# Designing a minibinder against a Streptomyces oxidoreductase

A methionine on a loop of the target sits at the heart of this site, with several binder side chains gathered around it. The target is a deazaflavin-dependent oxidoreductase of the nitroreductase family, from Streptomyces, and the binder has 74 residues. All structures and outcomes here are computed, and none has been tested by experiment.

Target sequence: MSPSEFNQKIIEEFRGNAGRVGGMFENLPLVLLTTTGARTGKVTTTPLAYTQDGDRVLVFASNGGADRHPAWYWNISAHPRVTVEVGTGSGEVETYEATAVALQGEERDRLYAAQAERVPAFAEYQAGTSRVIPVVALERTAP

Starting binder: MSEKEKQLIEFMKRELDEELVKEMIKVFNERRGIYSKMLESEDPIKVLRDILLGLVSPKTVFFLYMSFKFLKSQ

The predicted pose of the binder on its target:
Amino acid sequence: MSPSEFNQKIIEEFRGNAGRVGGMFENLPLVLLTTTGARTGKVTTTPLAYTQDGDRVLVFASNGGADRHPAWYWNISAHPRVTVEVGTGSGEVETYEATAVALQGEERDRLYAAQAERVPAFAEYQAGTSRVIPVVALERTAP
Amino acid sequence: MSEKEKQLIEFMKRELDEELVKEMIKVFNERRGIYSKMLESEDPIKVLRDILLGLVSPKTVFFLYMSFKFLKSQ
Repeated sequence: MSPSEFNQKIIEEFRGNAGRVGGMFENLPLVLLTTTGARTGKVTTTPLAYTQDGDRVLVFASNGGADRHPAWYWNISAHPRVTVEVGTGSGEVETYEATAVALQGEERDRLYAAQAERVPAFAEYQAGTSRVIPVVALERTAP
Repeated sequence: MSEKEKQLIEFMKRELDEELVKEMIKVFNERRGIYSKMLESEDPIKVLRDILLGLVSPKTVFFLYMSFKFLKSQ
């Protein structure tokens, strides 16, 4: 099984299991983020763990602290209109349109620090790279 | 190379073709400190899940999946 085949298996389980994926993802809050390729225009769906911030979803482009941004980050930079799939908590998956907003300055720093307080490993991720790890808000657009 | 790291690599060699093993070793080496700490942790599954709380690349997700299978087989 290849990495891309495994990614597809995660997506299928998410969609067939009310937004939950077992195994290593057990008890992790997940969304599926569908983006448009920055250069190619190709539509790609990626499972991501998220944090709730009021009525918006946050995703952290940590890439395990690697020096390169993950591919979906470049996609949202070029094409910020995205599709989000998230479990409703009632046995269904909600699908909605959102604008992906890469947060800047003091807001980014505050939210990243809050994440690092909840999950200390995030401080290690930031310390291990010179890139500023993006915090991206997925802000609902009207249906 | 720690004993846990050697065992993980041998586990991957039994499960994956040679080219994919080479790719997984590259992923490990990209952030050796984090992954070595995970393997040596008192609760390596918790550390693995903390890494998944941020976005990681599909190759890194797969590396973590192989690590998860290895850890569960212990």

That methionine is the target's M24, met by the binder's fourth and fifth helices. The fifth also covers the target's P3 and F6, while the loop between the two passes the target's F60 to G64. Changes always name binder residues, and each step is compared with the best design so far.

1. E30V+V61I. E30, in the second helix, has no lasting contact, and V61, in the fifth, rests on the target's F6. Following these changes, the binder is predicted to bind about as tightly as before, so the starting design stays. V30 makes no lasting contact either, and I61 still meets target F6, its extra carbon apparently adding little.

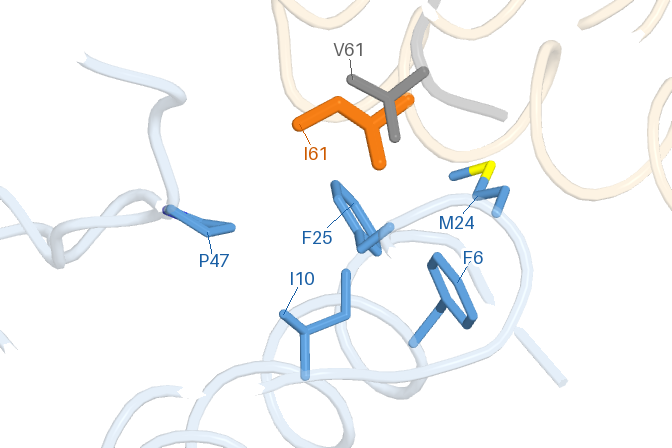
V61I near target F6, F25 and P47, with the old side chain gray, the new one orange and target residues blue. Here and below, any dashes link polar atoms that lie close in one sampled model; the text follows the consensus of the predictions, so the two can differ.

2. E30D+I34R. I34, in the third helix, lies against the target's Y125, while E30 stays clear. With this pair, predicted binding comes out far weaker, and the pair is dropped. No reliable pose emerges, so contacts cannot explain the result, though a charged group may be a poor substitute beside that aromatic ring.

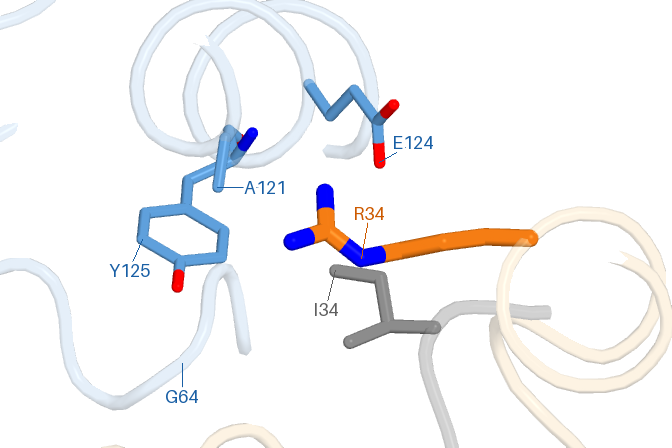
I34R laid onto the earlier design's pose, near target A121, E124 and Y125.

3. R49Y+P58I. R49, in the fourth helix, hydrogen-bonds to the backbone of the target's G23 and M24 and leans on its M24 and L28. P58, in the fifth, only grazes target P3. The variant shows a large loss of predicted affinity and is discarded. Its placement is uncertain. Tyrosine cannot reproduce arginine's spread of hydrogen-bond donors, which may matter, but neither change is tested alone.

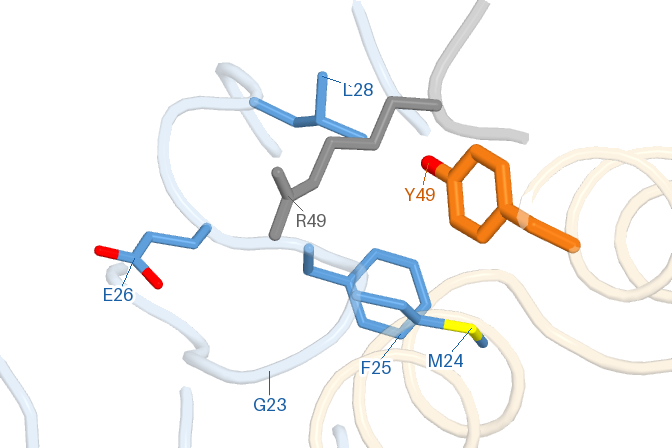
R49Y laid onto the earlier design's pose, near target G23, M24 and L28.

4. R49S+L52F. R49 grips the target's methionine loop, and L52, a turn further along, nestles among target M24, F25 and L28. The predicted affinity of this variant falls far behind, and it is set aside. S49 hardly reaches target M24, while F52 trades that residue for target L30. Both changes plausibly loosen the hold on the methionine.

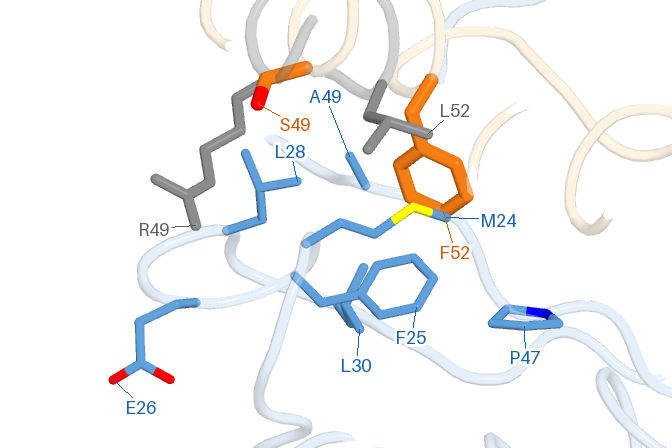
L52F and R49S with target M24, F25, L28 and L30.

5. G54V+F62K. G54, in the binder's loop, brushes the target's F60, S62 and F122. F62, in the fifth helix, covers target M1, P3 and F6. Following these changes, the binder is expected to bind far less tightly, and neither is kept. The pose is too uncertain to read. Valine may crowd the loop, or lysine may put a charge on a greasy patch.

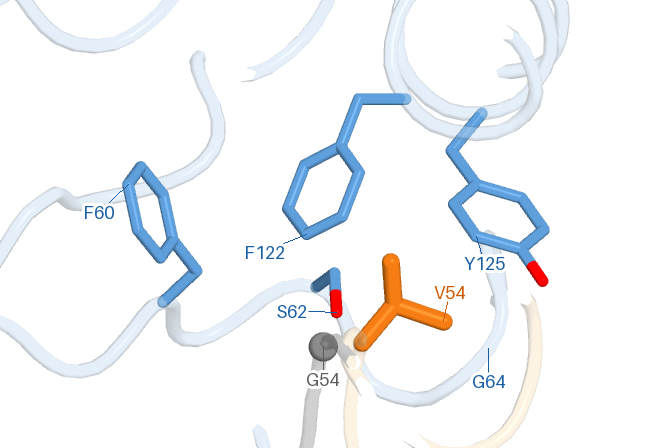
G54V with target F60, S62 and F122.

6. R31L+V61F. R31, in an earlier loop, hydrogen-bonds to the backbone of the target's G64 and G65, and V61 touches target F6. Here modelled binding comes out much weaker, so the starting design remains. F61 reaches target F6, F25 and P47, but L31 merely rests on target G64. Losing arginine's hydrogen bonds may outweigh the added packing, or the new ring may fit poorly.

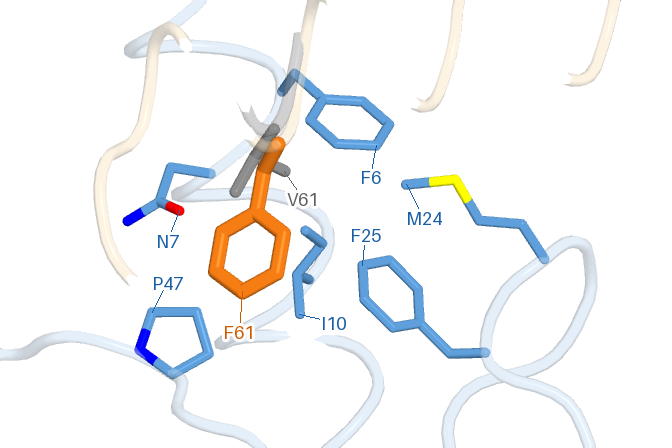
V61F with target F6, F25 and P47.

7. R49F+L64Y. R49 bonds to the methionine loop, and L64, in the fifth helix, touches target M24. The result is a large predicted loss, and both changes are dropped. The binder adopts a different pose, in which Y64 still meets target M24 but F49 has no stable partner. Arginine's backbone bonds may help fix the binder's orientation.

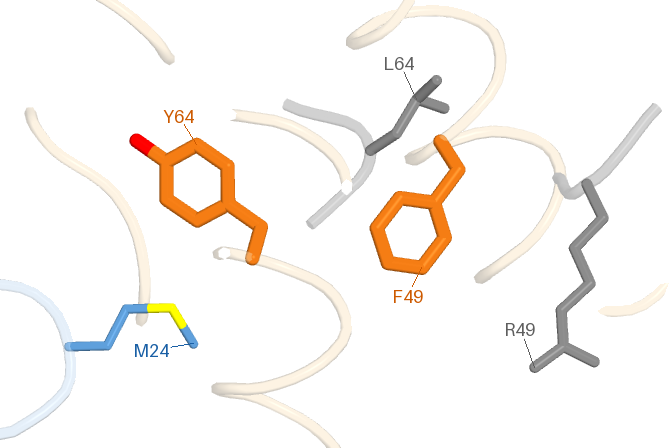
R49F and L64Y near target M24, with the old binder laid onto the new pose.

8. L55D+V61K. L55, in the loop after the fourth helix, touches the target's L48, and V61 touches its F6. The predicted affinity of this variant comes out ahead, making it the best design so far. The side chain of D55 hydrogen-bonds to target W72, and its backbone bonds to target F60, S62, N63 and G64. K61 lies along target F6 and F25 and bonds to the backbone of target P47. Elsewhere, binder R49 gains a salt bridge with target E26. A better seated loop and lysine's long, polar-tipped chain could both contribute.

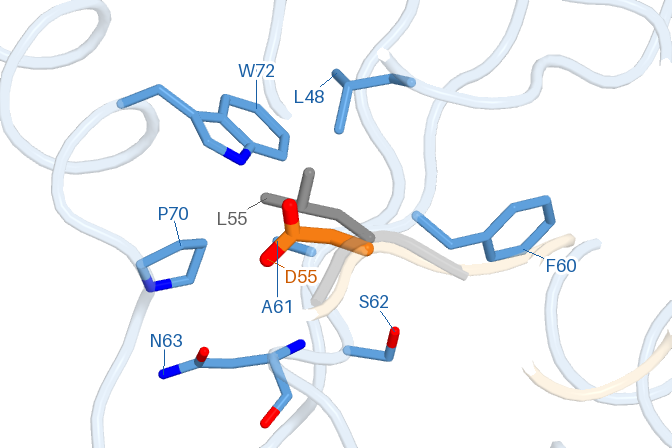
L55D with target L48, F60, S62, N63 and W72.

9. R31H+F68A. R31 now bonds to the backbone of target G65, and F68, in the fifth helix, covers target G23 and M24. Following these changes, the binder is predicted to bind less tightly, so the step 8 design stands. H31 only skims the target's N63, G64 and A66, and A68 loses contact. Both replacements are probably too short to do the old jobs.

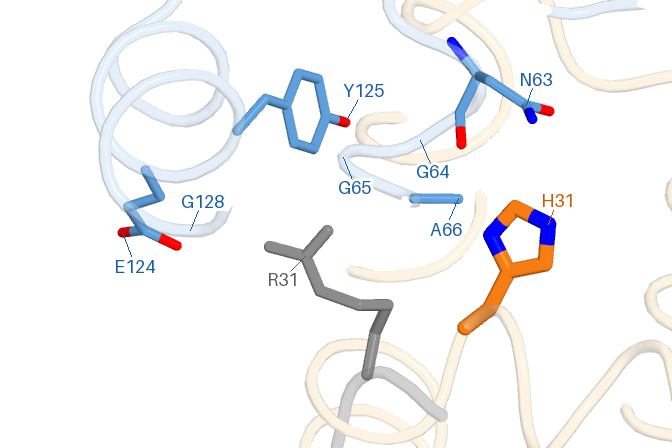
R31H with target N63, G64, G65 and A66.

10. D55Y+F62I. D55 ties the binder's loop to the target's backbone and W72, while F62 covers target M1, P3 and F6. With this pair, computed binding comes out about equal, and it is not adopted. Y55 loses the hydrogen bond to target W72 but lies against that ring and keeps the backbone bonds. I62 still covers target P3 and F6. The backbone bonds seem to matter more than the charge at 55, though why leucine lacked them is unclear.

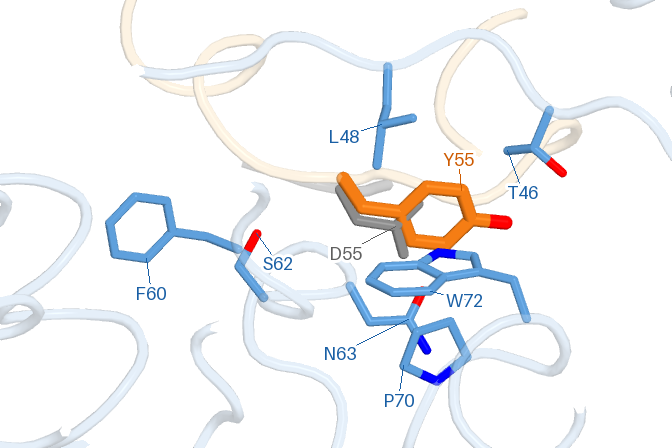
D55Y with target T46, L48, P70 and W72.

11. P58M+L64V. P58 grazes the target's P3, and L64 rests on its M24. The variant gives a loss of predicted affinity and is left behind. M58 spreads over target P3, S4 and N7, and V64 still touches target M24. However, binder L48 leaves the methionine and binder R49 loses its salt bridge, so the shorter valine may disturb that cluster.

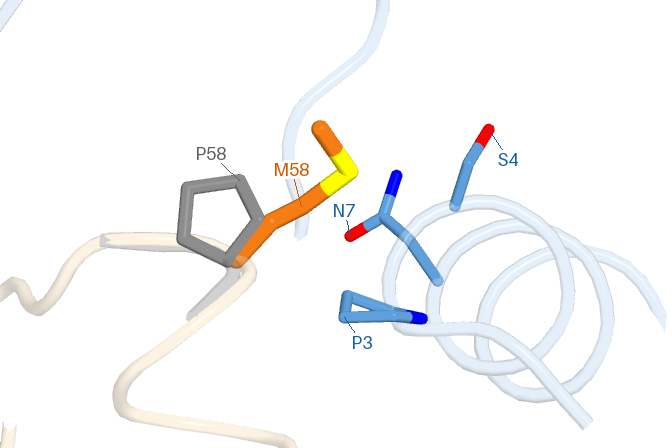
P58M with target P3, S4 and N7.

12. L52A+K61A. L52 sits among the target's M24, F25 and L28, and K61 runs past its F6 and F25 to P47. Predicted affinity comes out behind, and the changes are dropped. Both alanines make only glancing contact, the bond to target P47 disappears, and binder D55 loses its bond to target F60. Methyl groups probably leave these spaces underfilled.

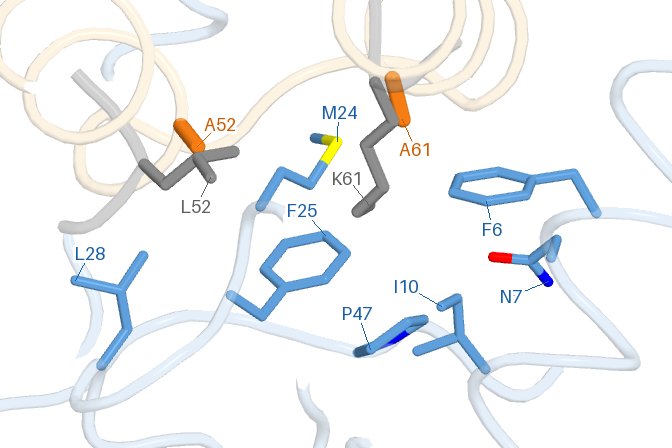
K61A and L52A with target F6, M24, F25, L28 and P47.

13. R49K+K61R. R49 bonds to the backbone of target G23 and M24 and pairs with target E26, while K61 bonds to target P47. Following this swap, the binder should bind about as tightly in the model, so step 8 stays in place. K49 touches target M24 and bonds to the backbone of target E26. R61 keeps the P47 bond and adds one to target N7. Either long, basic side chain seems to serve, although a gain at one position could mask a loss at the other.

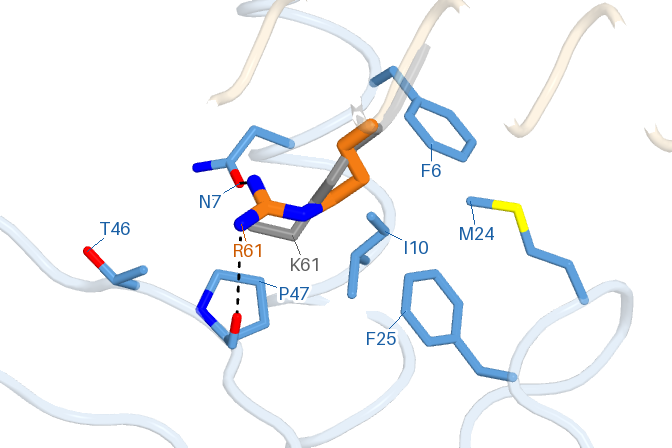
K61R with target F6, N7, I10, F25 and P47.

14. L52F+G54V. L52 contacts target M24, F25 and L28, and G54 lies lightly against target F60, S62 and F122. With these changes, predicted binding comes out far weaker, and they are discarded. F52 keeps leucine's partners, and V54 presses on target S62, F122 and Y125. Meanwhile binder residues I51 and L53 lose their holds on target Y125 and F122, respectively. As steps 4 and 5 also suggest, there may be little room for extra bulk here.

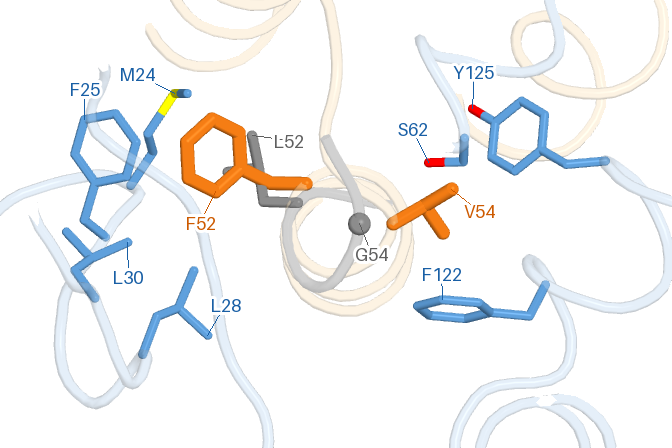
L52F and G54V with target M24, F25, S62, F122 and Y125.

15. K37F+L48E. K37, in the third helix, forms a salt bridge with the target's E124, and binder L48, in the fourth, touches target M24. Predicted affinity is at parity, so the best design so far is unchanged. F37 has no lasting contact, and E48 only brushes the methionine. Both original contacts appear dispensable.

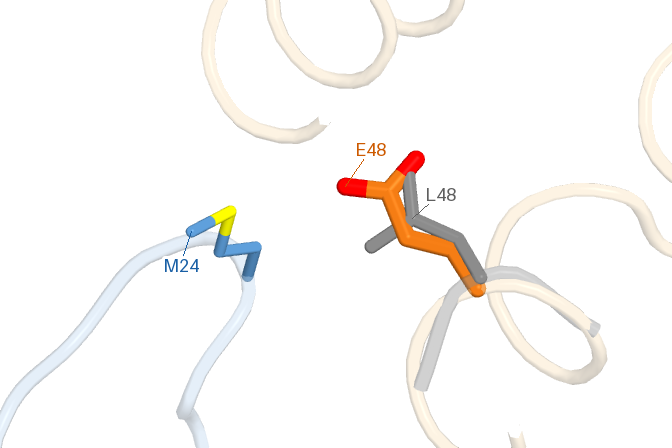
L48E beside target M24.

16. K37R+R49S. K37 pairs with target E124, and R49 holds target G23, M24 and E26. The predicted affinity of this variant comes out behind, and it is not kept. R37 preserves the salt bridge, whereas S49 scarcely reaches target M24 and L28. Since position 37 tolerated a harsher change, the serine is the likelier cause.

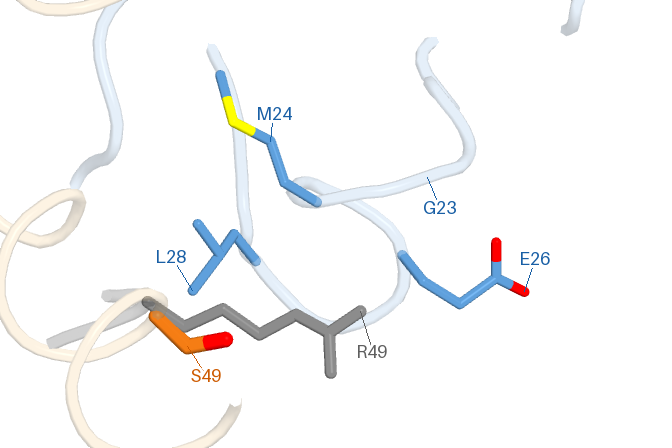
R49S with target G23, M24, E26 and L28.

17. R49L+P58L. R49 makes its polar links to the methionine loop, and P58 skims target P3. Following these changes, the binder is expected to bind less tightly, so both are dropped. L58 reaches target P3 and N7, and L49 touches target M24 but cannot form side-chain hydrogen bonds. Nonpolar contact alone seems insufficient at 49.

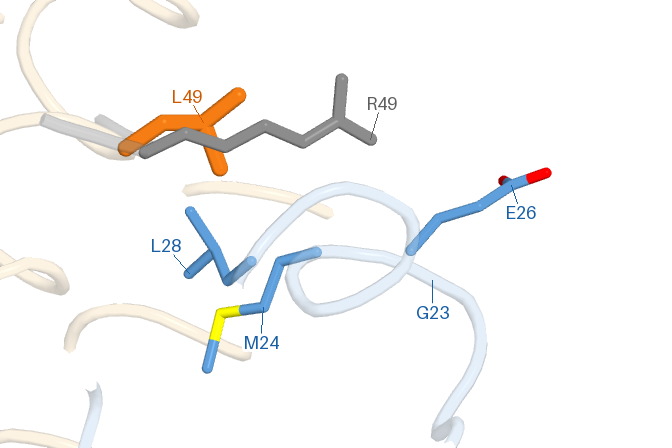
R49L with target G23, M24, E26 and L28.

18. I51L+P58I. I51, in the fourth helix, hydrogen-bonds through its backbone to the target's Y125, and P58 has only faint contact with target P3. With this pair, predicted binding comes out stronger, and it becomes the best design so far. L51 keeps that bond and adds packing against target A121 and Y125, while I58 settles on target P3 and N7. Both plausibly fill spare room, and neither can be credited alone. The presence of P58I here also points to R49Y as the likelier problem in step 3.

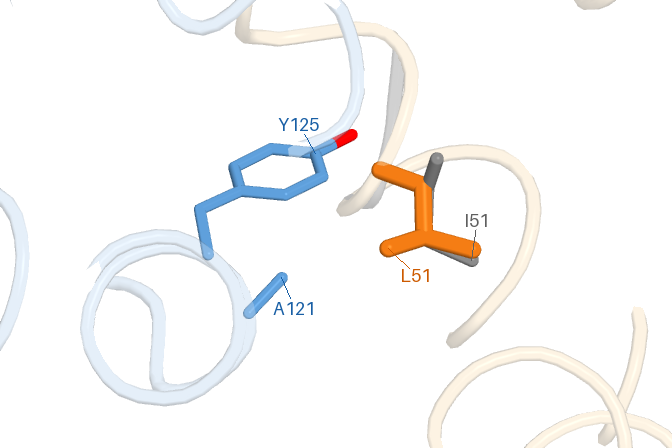
I51L with target A121 and Y125.

The best design overall carries I51L+L55D+P58I+K61 in place of V61, and is predicted to bind far better than the start, with a confidently modelled interface.

Final binder: MSEKEKQLIEFMKRELDEELVKEMIKVFNERRGIYSKMLESEDPIKVLRDLLLGDVSIKTKFFLYMSFKFLKSQ

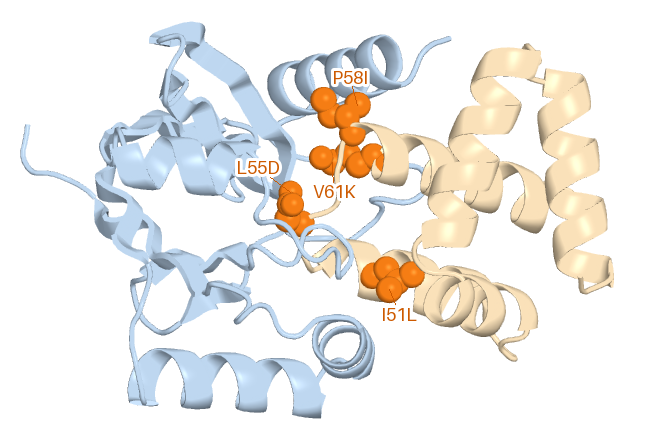
The final complex, with the target pale blue, the binder pale orange and the side chains that differ from the start as orange spheres.

Because every step pairs two changes, the preferences at single positions remain inferences. Around the target's M24, the predictions favor a long, basic side chain at binder position 49, leucine at 52 and 64, and phenylalanine at 68. They favor lysine or arginine at 61, reaching the backbone of target P47, and arginine at 31, reaching that of target G65. The binder's loop does best with glycine at 54 and with aspartate or tyrosine at 55, its backbone bonded to the target's F60 to G64 stretch.

Nonpolar side chains at binder positions 34 and 51 suit the target's Y125, and those at 58 and 62 suit its first helix. Positions 37 and 48 look forgiving. The predictions argue against short, aromatic or purely greasy residues at 49, a larger or smaller residue at 52, added bulk at 54 and, more tentatively, a positive charge at 34 or 62.